# Nanobody edits against 50S ribosomal protein L17

Target, 50S ribosomal protein L17: MAKLGRTKDQREALVKNQCRDLLLKEKIKTTLAKAKKTQKFCEKIVTKAKDDDQSTRRELRRHFKQETVEKAIELGQRYRDREGGYTRVLKMGPRRSDGAEIAVIELV

Starting nanobody, numbered sequentially along the chain: QVQLQESGGGLVQAGGSLRLSCAASGNIVSKYSMGWYRQAPGKEREFVAAITSRGRLIYADSVKGRFTISRDNAKNTVYLQMNSLKPEDTAVYYCASGGPLYWGQGTQVTVSS

The predicted pose of the binder on its target:
């Protein structure tokens, strides 16, 4: 089964774009498979963002525009006392149009 | 190198107030997260308050409602207003930058009963 139906580069871009949206909006709806992959990447970003210096901001800018980097840094401070577990995935059941399993991923 | 200099510590009666200041070298207070930590004798350093570059304020539960972090970007200075002080607030208070990556030397706060 093709997991995302895309090349490796396209799959990485999808996860990055969903992570941007999750960071900025704090809640997104997507398929369960994409939510799990996005969660994994986003939690690494938040962990990295706990350190706020120019080197960290430069590394985050490799993935995201300034607005998203600023939000990631804010989230790193919000969750400074957590060791992972910054997000939760809530299963919402199959979509009527095509039966795909839908989930909400949100910040805790 | 980032240099942070705290001031404003001292001895105060329980129920009193103090205001701590932290002057930072370079133009960093508007650009990076800044915060206050404290360490009582024989205890681990603990988080007190932080302000992000965008101005979001974060407090430890033990000080929420009593302490206020603020900044003056033009003076490159961070403040901690401490009200309704209790003996358990006695500690060395450290200014920190970067979540934290850099520390000041600390200023002693002593609250007598």
């Amino acid at each position: 089964m093709a997991k995302l139906g895309r090349t490796k580069d396209q799959r990485e871009a999808l996860v990055k774009n969903q992570c941007r949206d999750l960071l900025l909006k704090e809640k997104i709806k997507t398929t369960l498979a994409k939510a799990k992959k996005t969660q994994k990447f986003c939690e690494k970003i938040v962990t990295k963002a706990k350190d706020d210096d120019q080197s960290t901001r430069r590394e985050l800018r490799r993935h995201f525009k300034q607005e998203t980097v600023e939000k990631a840094i804010e989230l790193g401070q919000r969750y400074r006392d957590r060791e992972g577990g910054y997000t939760r995935v809530l299963k919402m059941g199959p979509r009527r149009s095509d039966g795909a399993e839908i989930a909400v991923i949100e910040l805790v | 190198q980032v240099q942070l200099q705290e001031s404003g510590g001292g001895l105060v009666q329980a129920g009193g107030s103090l205001r701590l200041s932290c002057a930072a070298s370079g133009n960093i207070v508007s650009k990076y997260s800044m915060g206050w930590y404290r360490q009582a004798p024989g205890k681990e350093r603990e988080f007190v308050a932080a302000i992000t570059s965008r101005g979001r304020l974060i407090y430890a539960d033990s000080v929420k409602g009593r302490f206020t972090i603020s900044r003056d970007n033009a003076k490159n200075t961070v403040y901690l207003q401490m009200n309704s002080l209790k003996p358990e607030d006695t500690a060395v208070y450290y200014c920190a930058s970067g979540g934290p990556l850099y520390w000041g030397q600390g200023t002693q706060v002593t609250v007598s009963s």

All structures and binding changes here are computed predictions, not laboratory measurements.

## CDR1 and the neighbouring loops

Trial 1 makes the binder edits Y32E and S53G. In CDR1, Y32 lies against target D52, D53, Q54 and R57, while S53 in CDR2 hydrogen-bonds to target R57 and E70. The predicted change in binding is a large decrease, so the starting design remains the template, the best design so far. No reliable pose emerges. A carboxylate beside two target aspartates may be repelled, and glycine has no hydroxyl to offer, but the two effects cannot be separated.

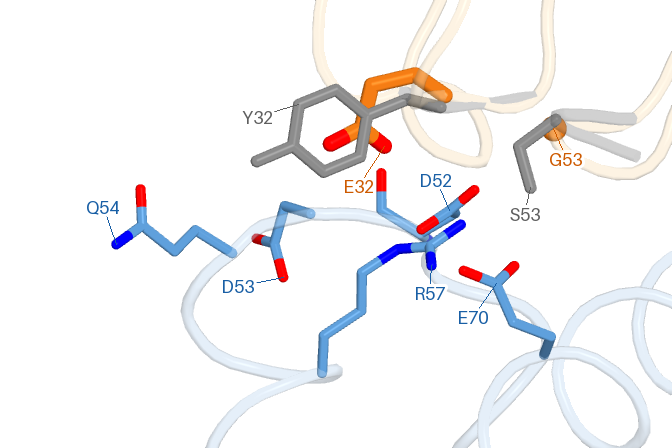
Y32E and S53G laid onto the template's pose near target D52, D53, Q54, R57 and E70, with old side chains gray, new ones orange and target residues blue. These views use one predicted model apiece and draw its polar contacts as dashes; the description keeps to bonds found in a majority of the models.

Trial 2 pairs S33T with P100R. S33 hydrogen-bonds to target D52 through both backbone and side chain and touches target Q77; P100, in CDR3, has no steady partner. As a result of these edits, predicted affinity increases, and both enter the template. T33 keeps the serine's contacts, and R100 forms a salt bridge with target D81. The gain could come from that charge pair, from threonine's extra methyl group, or from both.

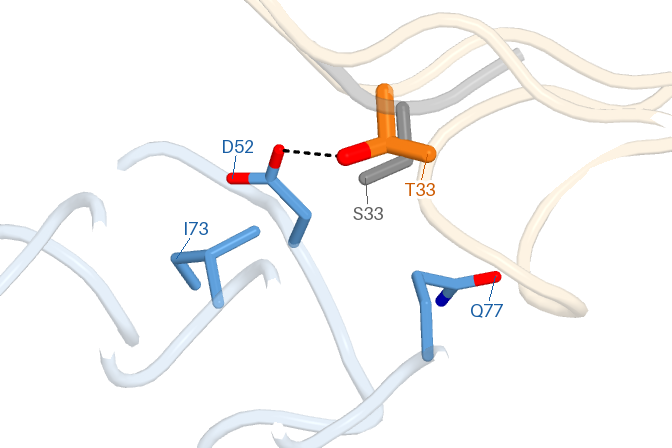
S33T beside target D52, I73 and Q77.

## CDR2 along the target helix

Trial 3 combines R54K and I58Y. In this template, R54 rests against target E70 and forms a salt bridge with it, and I58 touches target Q77. Relative to the template, modelled binding deteriorates sharply, and neither edit is kept. The variant has no dependable pose, so contacts cannot show whether the shorter cation or the larger ring is responsible.

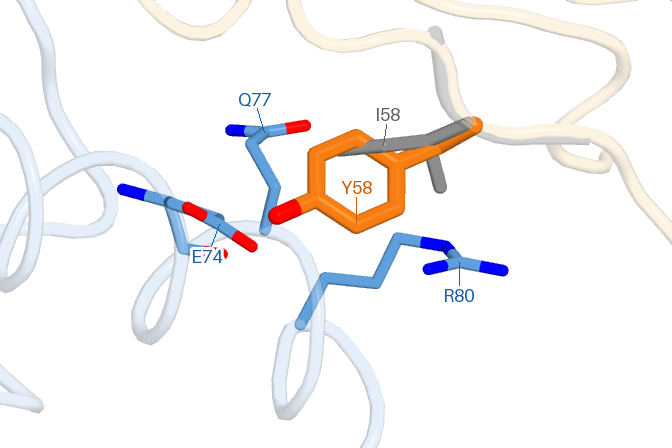
I58Y laid onto the template's pose near target E74, Q77 and R80.

Trial 4 makes L57T and I58Y. L57 has no lasting contact with the target, while its neighbour I58 meets target Q77. The computed call is far worse, and the template stands. Again the binder cannot be placed with confidence. The tyrosine is common to this trial and the previous one, although threonine might also alter how CDR2 is supported.

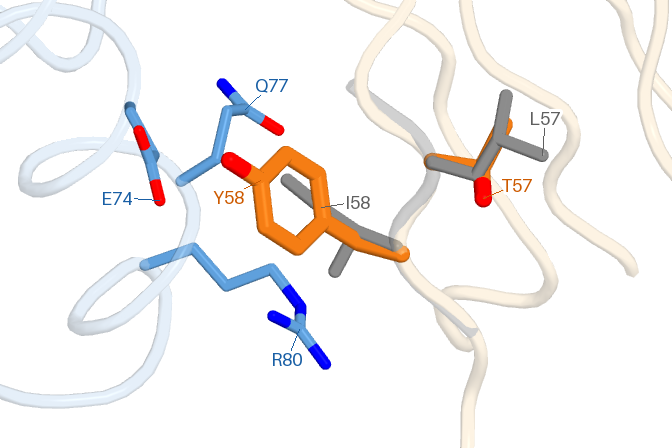
I58Y and L57T overlaid on the template's pose, with target E74, Q77 and R80.

Trial 5 makes R54K and R56H, replacing arginines that lie against target E70 and E74, respectively, and form salt bridges with them. The variant shows reduced predicted binding and is set aside. K54 and H56 still touch the same glutamates, but neither forms a salt bridge. Lysine keeps the positive charge, so position 54 may depend on arginine's reach and geometry, though the histidine's share in the loss is unknown.

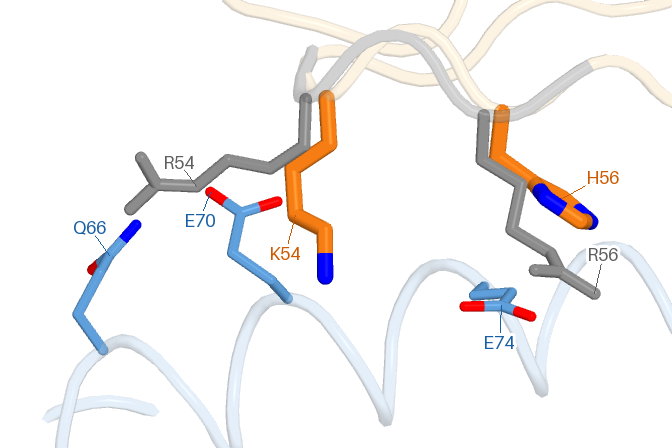
R54K and R56H beside target Q66, E70 and E74.

Trial 6 joins R54K, R56H and I58Y, changing the residues that meet target E70, E74 and Q77. The predicted change in binding is a steep decrease, and the template stays. No trustworthy pose is found. Only I58Y separates this variant from the milder loss in trial 5, which suggests that tyrosine is costly in this particular background, for reasons the contacts do not reveal.

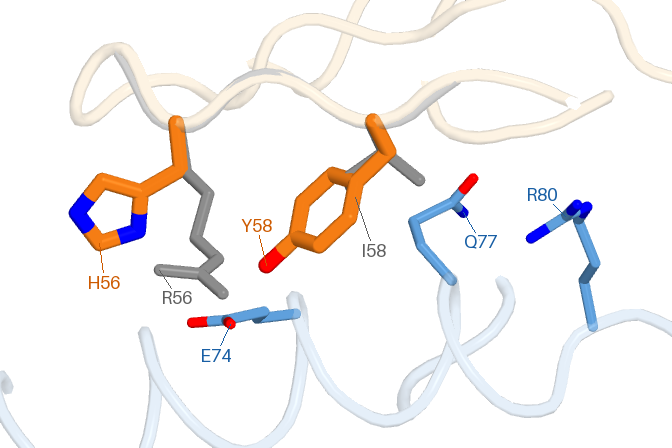
I58Y and R56H placed on the template's pose near target E74, Q77 and R80.

## CDR3 together with the other loops

Trial 7 makes S53D, R56N and G99N. S53 hydrogen-bonds to target R57 and E70, R56 pairs with target E74, and G99 grazes target K50 and Q77. With these edits, expected affinity falls greatly, and none is kept. The pose is uncertain. One plausible cause is that aspartate brings a negative charge close to target E70 and cannot donate a hydrogen bond as serine does.

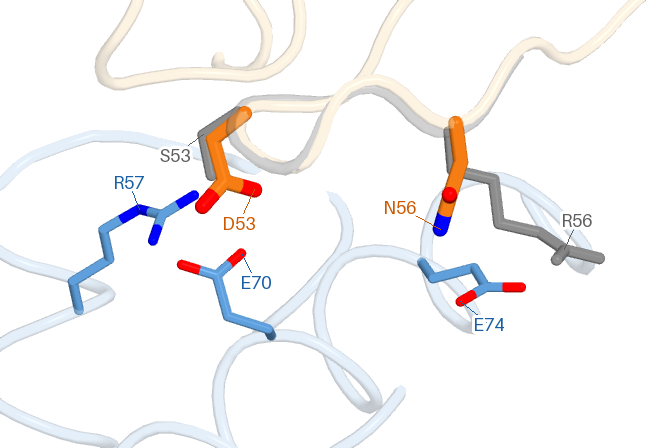
S53D and R56N laid onto the template's pose near target R57, E70 and E74.

Trial 8 pairs T33Y with L101R. T33 hydrogen-bonds to target D52 and touches target Q77, while L101 rests on target D51 and D53. Against the template, predicted binding deteriorates severely, and the pair is dropped. No reliable complex forms, even though arginine might seem to suit the aspartates. Tyrosine may be too bulky for the threonine's place, or the leucine's packing may be missed.

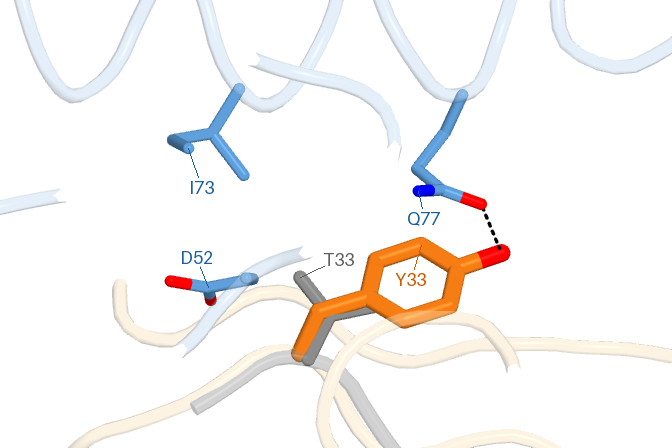
T33Y beside target D52, I73 and Q77.

Trial 9 makes R54K, G98T and L101N. R54 pairs with target E70, G98 makes a backbone-to-backbone hydrogen bond with target D52, and L101 covers target D51 and D53. The prediction comes out far worse, leaving the template unchanged. Without a credible pose the cause is uncertain, but a side chain at position 98 could keep the two backbones apart.

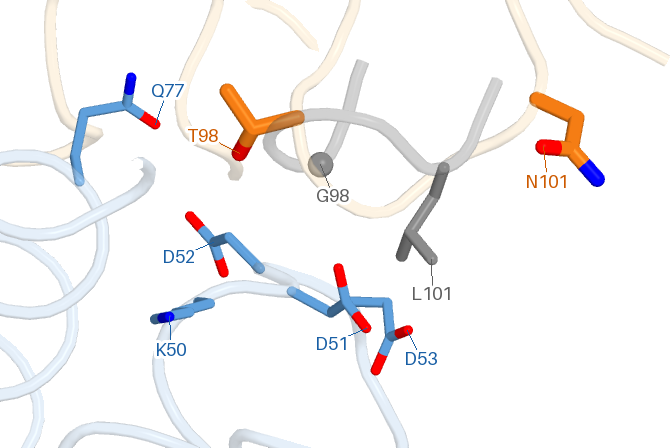
G98T and L101N with target K50, D51, D52, D53 and Q77.

Trial 10 combines A50G, R56Y and G99I. A50 brushes target Q77, R56 forms a salt bridge with target E74, and G99 lightly touches target K50 and Q77. This variant shows weaker modelled binding and is not carried forward.

G50 has no steady contact, Y56 lies against target E74, and I99 packs against target K50 and Q77. Target E74 also gains packing from binder T52 and a salt bridge from binder R54. However, G98 loses its hydrogen bond to target D52, R100 its bridge to target D81, and L101 its contact with target D51. Isoleucine may make its new contacts by displacing the rest of CDR3.

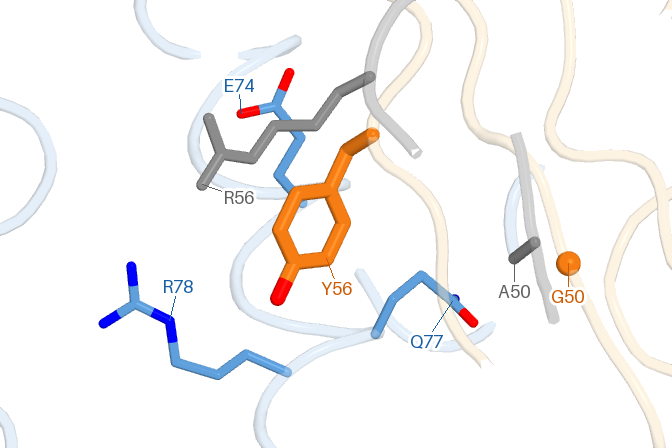
R56Y and A50G beside target E74, Q77 and R78.

## Around the target's aspartate loop

Trial 11 makes Y32W, T33R and G98P. All three old residues engage target D52: Y32 by packing, T33 by packing and hydrogen bonds, and G98 through its backbone. The computed change in binding is a large decrease, so the template is retained. There is no dependable pose. Tryptophan and arginine may crowd the site, while proline restricts the backbone and removes its amide hydrogen.

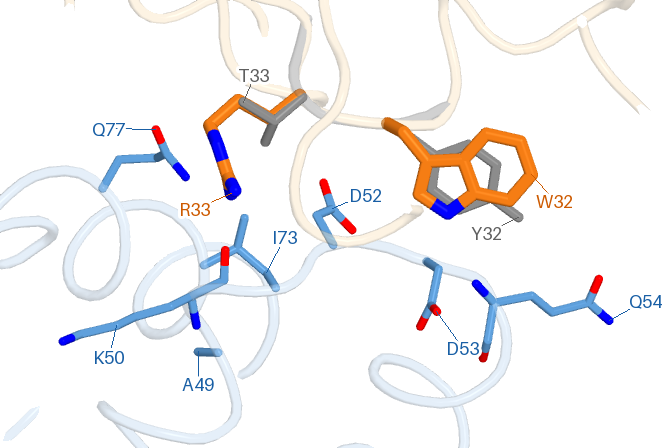
T33R and Y32W overlaid on the template's pose, with target residues including D52, D53, Q54, I73 and Q77.

Trial 12 makes T33I, R54N and L101Y. T33 hydrogen-bonds to target D52, R54 pairs with target E70, and L101 sits against target D51 and D53. As a result of the edits, predicted affinity drops sharply, and all are discarded. The binder's placement is unresolved. Isoleucine keeps threonine's branching without its hydroxyl, and asparagine lacks arginine's charge, so lost polar contacts are a reasonable explanation.

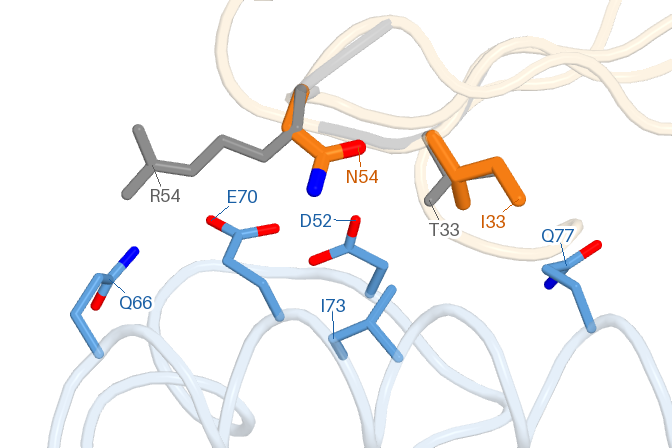
T33I and R54N laid onto the template's pose near target D52, Q66, E70, I73 and Q77.

Trial 13 pairs Y32H with R56M. Y32 spans target D52, D53, Q54 and R57, and R56 lies along target E74 in a salt bridge. Relative to the template, predicted binding improves, and both edits are adopted.

H32 hydrogen-bonds to the backbone and side chain of target D52 and packs against target D52 and D53. M56 still rests on target E74, which now also touches binder T52 and forms a salt bridge with binder R54. Histidine's hydrogen bonds may help, and methionine may supply enough packing once R54 provides the countercharge. Neither edit is tested alone.

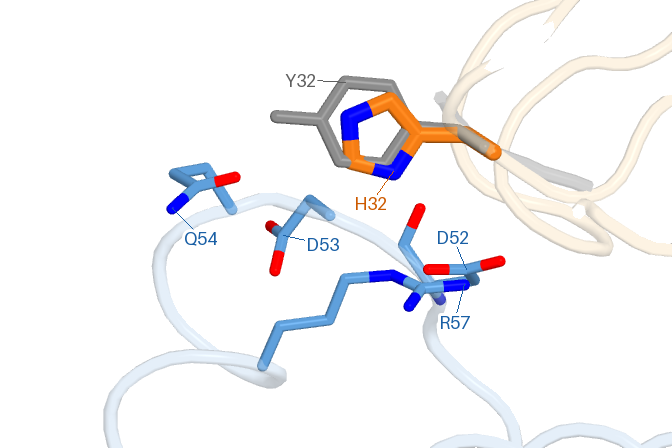
Y32H beside target D52, D53, Q54 and R57.

Trial 14 makes K31Y and H32A. K31 only grazes target R57, whereas H32 hydrogen-bonds to target D52 and touches target D53. The modelled verdict is far worse, and the template stands. No reliable pose remains. Alanine offers neither histidine's hydrogen bonds nor a ring's packing surface, which could explain the loss, although Y31 may contribute.

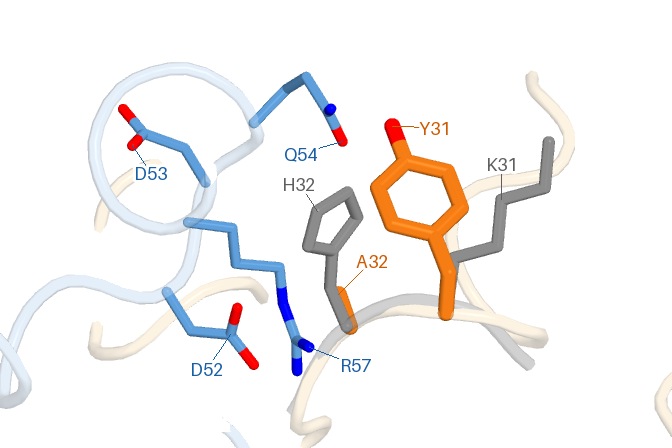
H32A and K31Y placed on the template's pose near target D52, D53, Q54 and R57.

## Across the target's loop and helices

Trial 15 combines R54K and G98F. R54 now lies against target E70 while pairing with target E74, and G98 bonds to the backbone of target D52. The variant shows greatly reduced predicted binding and is dropped. Its pose is uncertain. Threonine, proline and phenylalanine at position 98 each accompany a large loss, suggesting a need for glycine, though each comes with other edits.

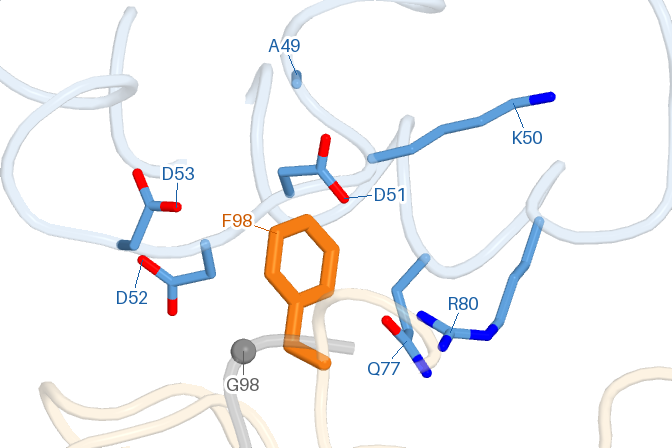
G98F with target A49, K50, D51, D52, D53, Q77 and R80.

Trial 16 makes S53D and L101T. S53 hydrogen-bonds to target R57 and E70, and L101 leans on target D51 and D53. The expected change in binding is a large decrease, and neither edit is kept. The complex has no convincing pose. As in trial 7, aspartate may be repelled by target E70, and the shorter threonine may also cover less of the target's loop.

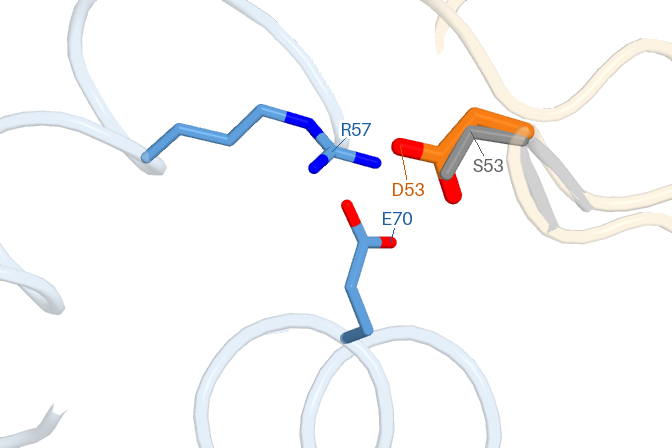
S53D laid onto the template's pose near target R57 and E70.

Trial 17 makes K31Q, H32Y and I58Y. K31 skims target R57, H32 hydrogen-bonds to target D52, and I58 touches target Q77. With these edits, predicted affinity increases, and the variant becomes the template.

The backbone of Q31 hydrogen-bonds to target R57, and the restored Y32 again spans target D52, D53, Q54 and R57. Y58 hydrogen-bonds to the backbone of target E74 and lies against target Q77 and R78. Binder R100 also no longer sits close to the like charge of target R80. Broader packing and less repulsion may account for the gain. Since I58Y accompanies large losses in trials 3, 4 and 6, its effect probably depends on its surroundings, perhaps on the nearby M56.

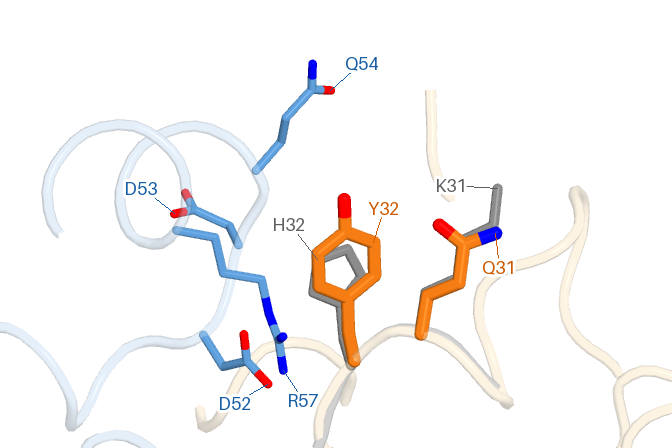
H32Y and K31Q beside target D52, D53, Q54 and R57.

Trial 18 pairs T33N with S53H. T33 hydrogen-bonds to target D52 and touches target Q77, and S53 bonds to target R57 and E70. Compared with the template, computed binding deteriorates greatly, and the edits are discarded.

N33 keeps the backbone bond to target D52, but its side chain bonds to the backbone of target I73 instead. H53 bonds to the backbone of target E70 and packs against target E70, I73 and E74, giving up target R57. Binder A50 and T52 gain contact with target Q77, and T52 bonds to target E74, but that glutamate loses its bridge to R54 and its hydrogen bond to Y58. The larger side chains seem to trade well-placed polar contacts for less useful ones.

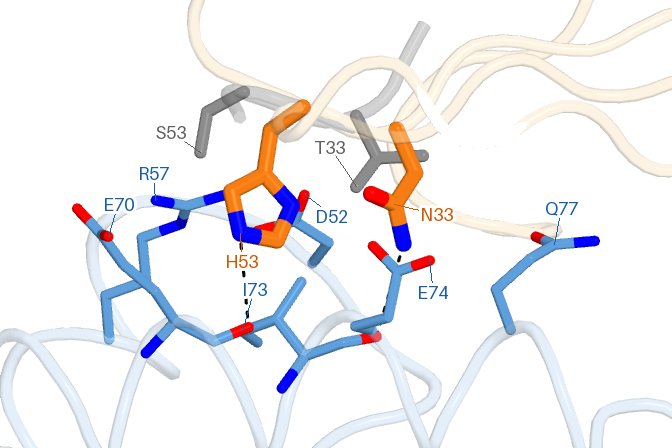
T33N and S53H with target D52, R57, E70, I73, E74 and Q77.

## The whole interface

The best design overall comes from trial 17 and carries K31Q, S33T, R56M, I58Y and P100R. It is predicted to bind far better than the start, with a confidently modelled interface.

Final sequence: QVQLQESGGGLVQAGGSLRLSCAASGNIVSQYTMGWYRQAPGKEREFVAAITSRGMLYYADSVKGRFTISRDNAKNTVYLQMNSLKPEDTAVYYCASGGRLYWGQGTQVTVSS

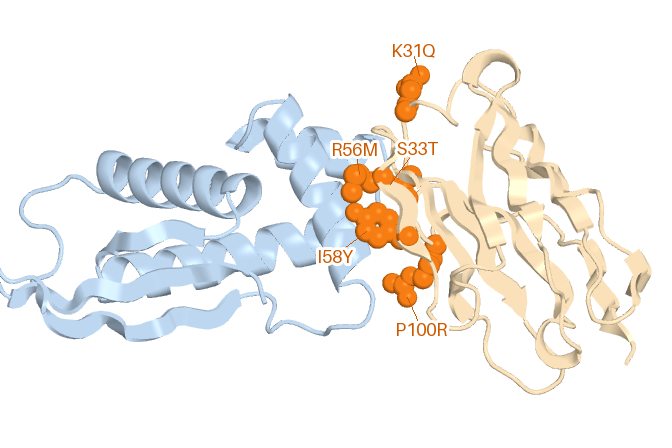
The final complex, with the target pale blue, the binder pale orange and side chains that differ from the start as orange spheres.

The predictions favor a close fit around target D52. That means a ring at binder position 32 (tyrosine or histidine), a small hydroxyl side chain at 33, glycine at 98 and leucine at 101. Binder Q31 adds a backbone bond to target R57.

Along the target helix, they favor serine at binder position 53 to link target R57 and E70, and arginine at 54 to pair with a target glutamate. Position 56 can do without a charge when methionine supplies the packing, and tyrosine at 58 is favored in the design that also has M56 and Q31. Binder T52 and F47 add packing against target E74 and R80, respectively. The role of R100 is less certain, because its bridge to target D81 is not among the final contacts.

The predictions disfavor enlarging position 33 beyond threonine, replacing S53, R54, G98 or L101, and removing the ring at 32. Because the edits come in groups, these are inferences from recurring patterns, and new contacts seem to count for little when they displace the hydrogen bonds to target D52.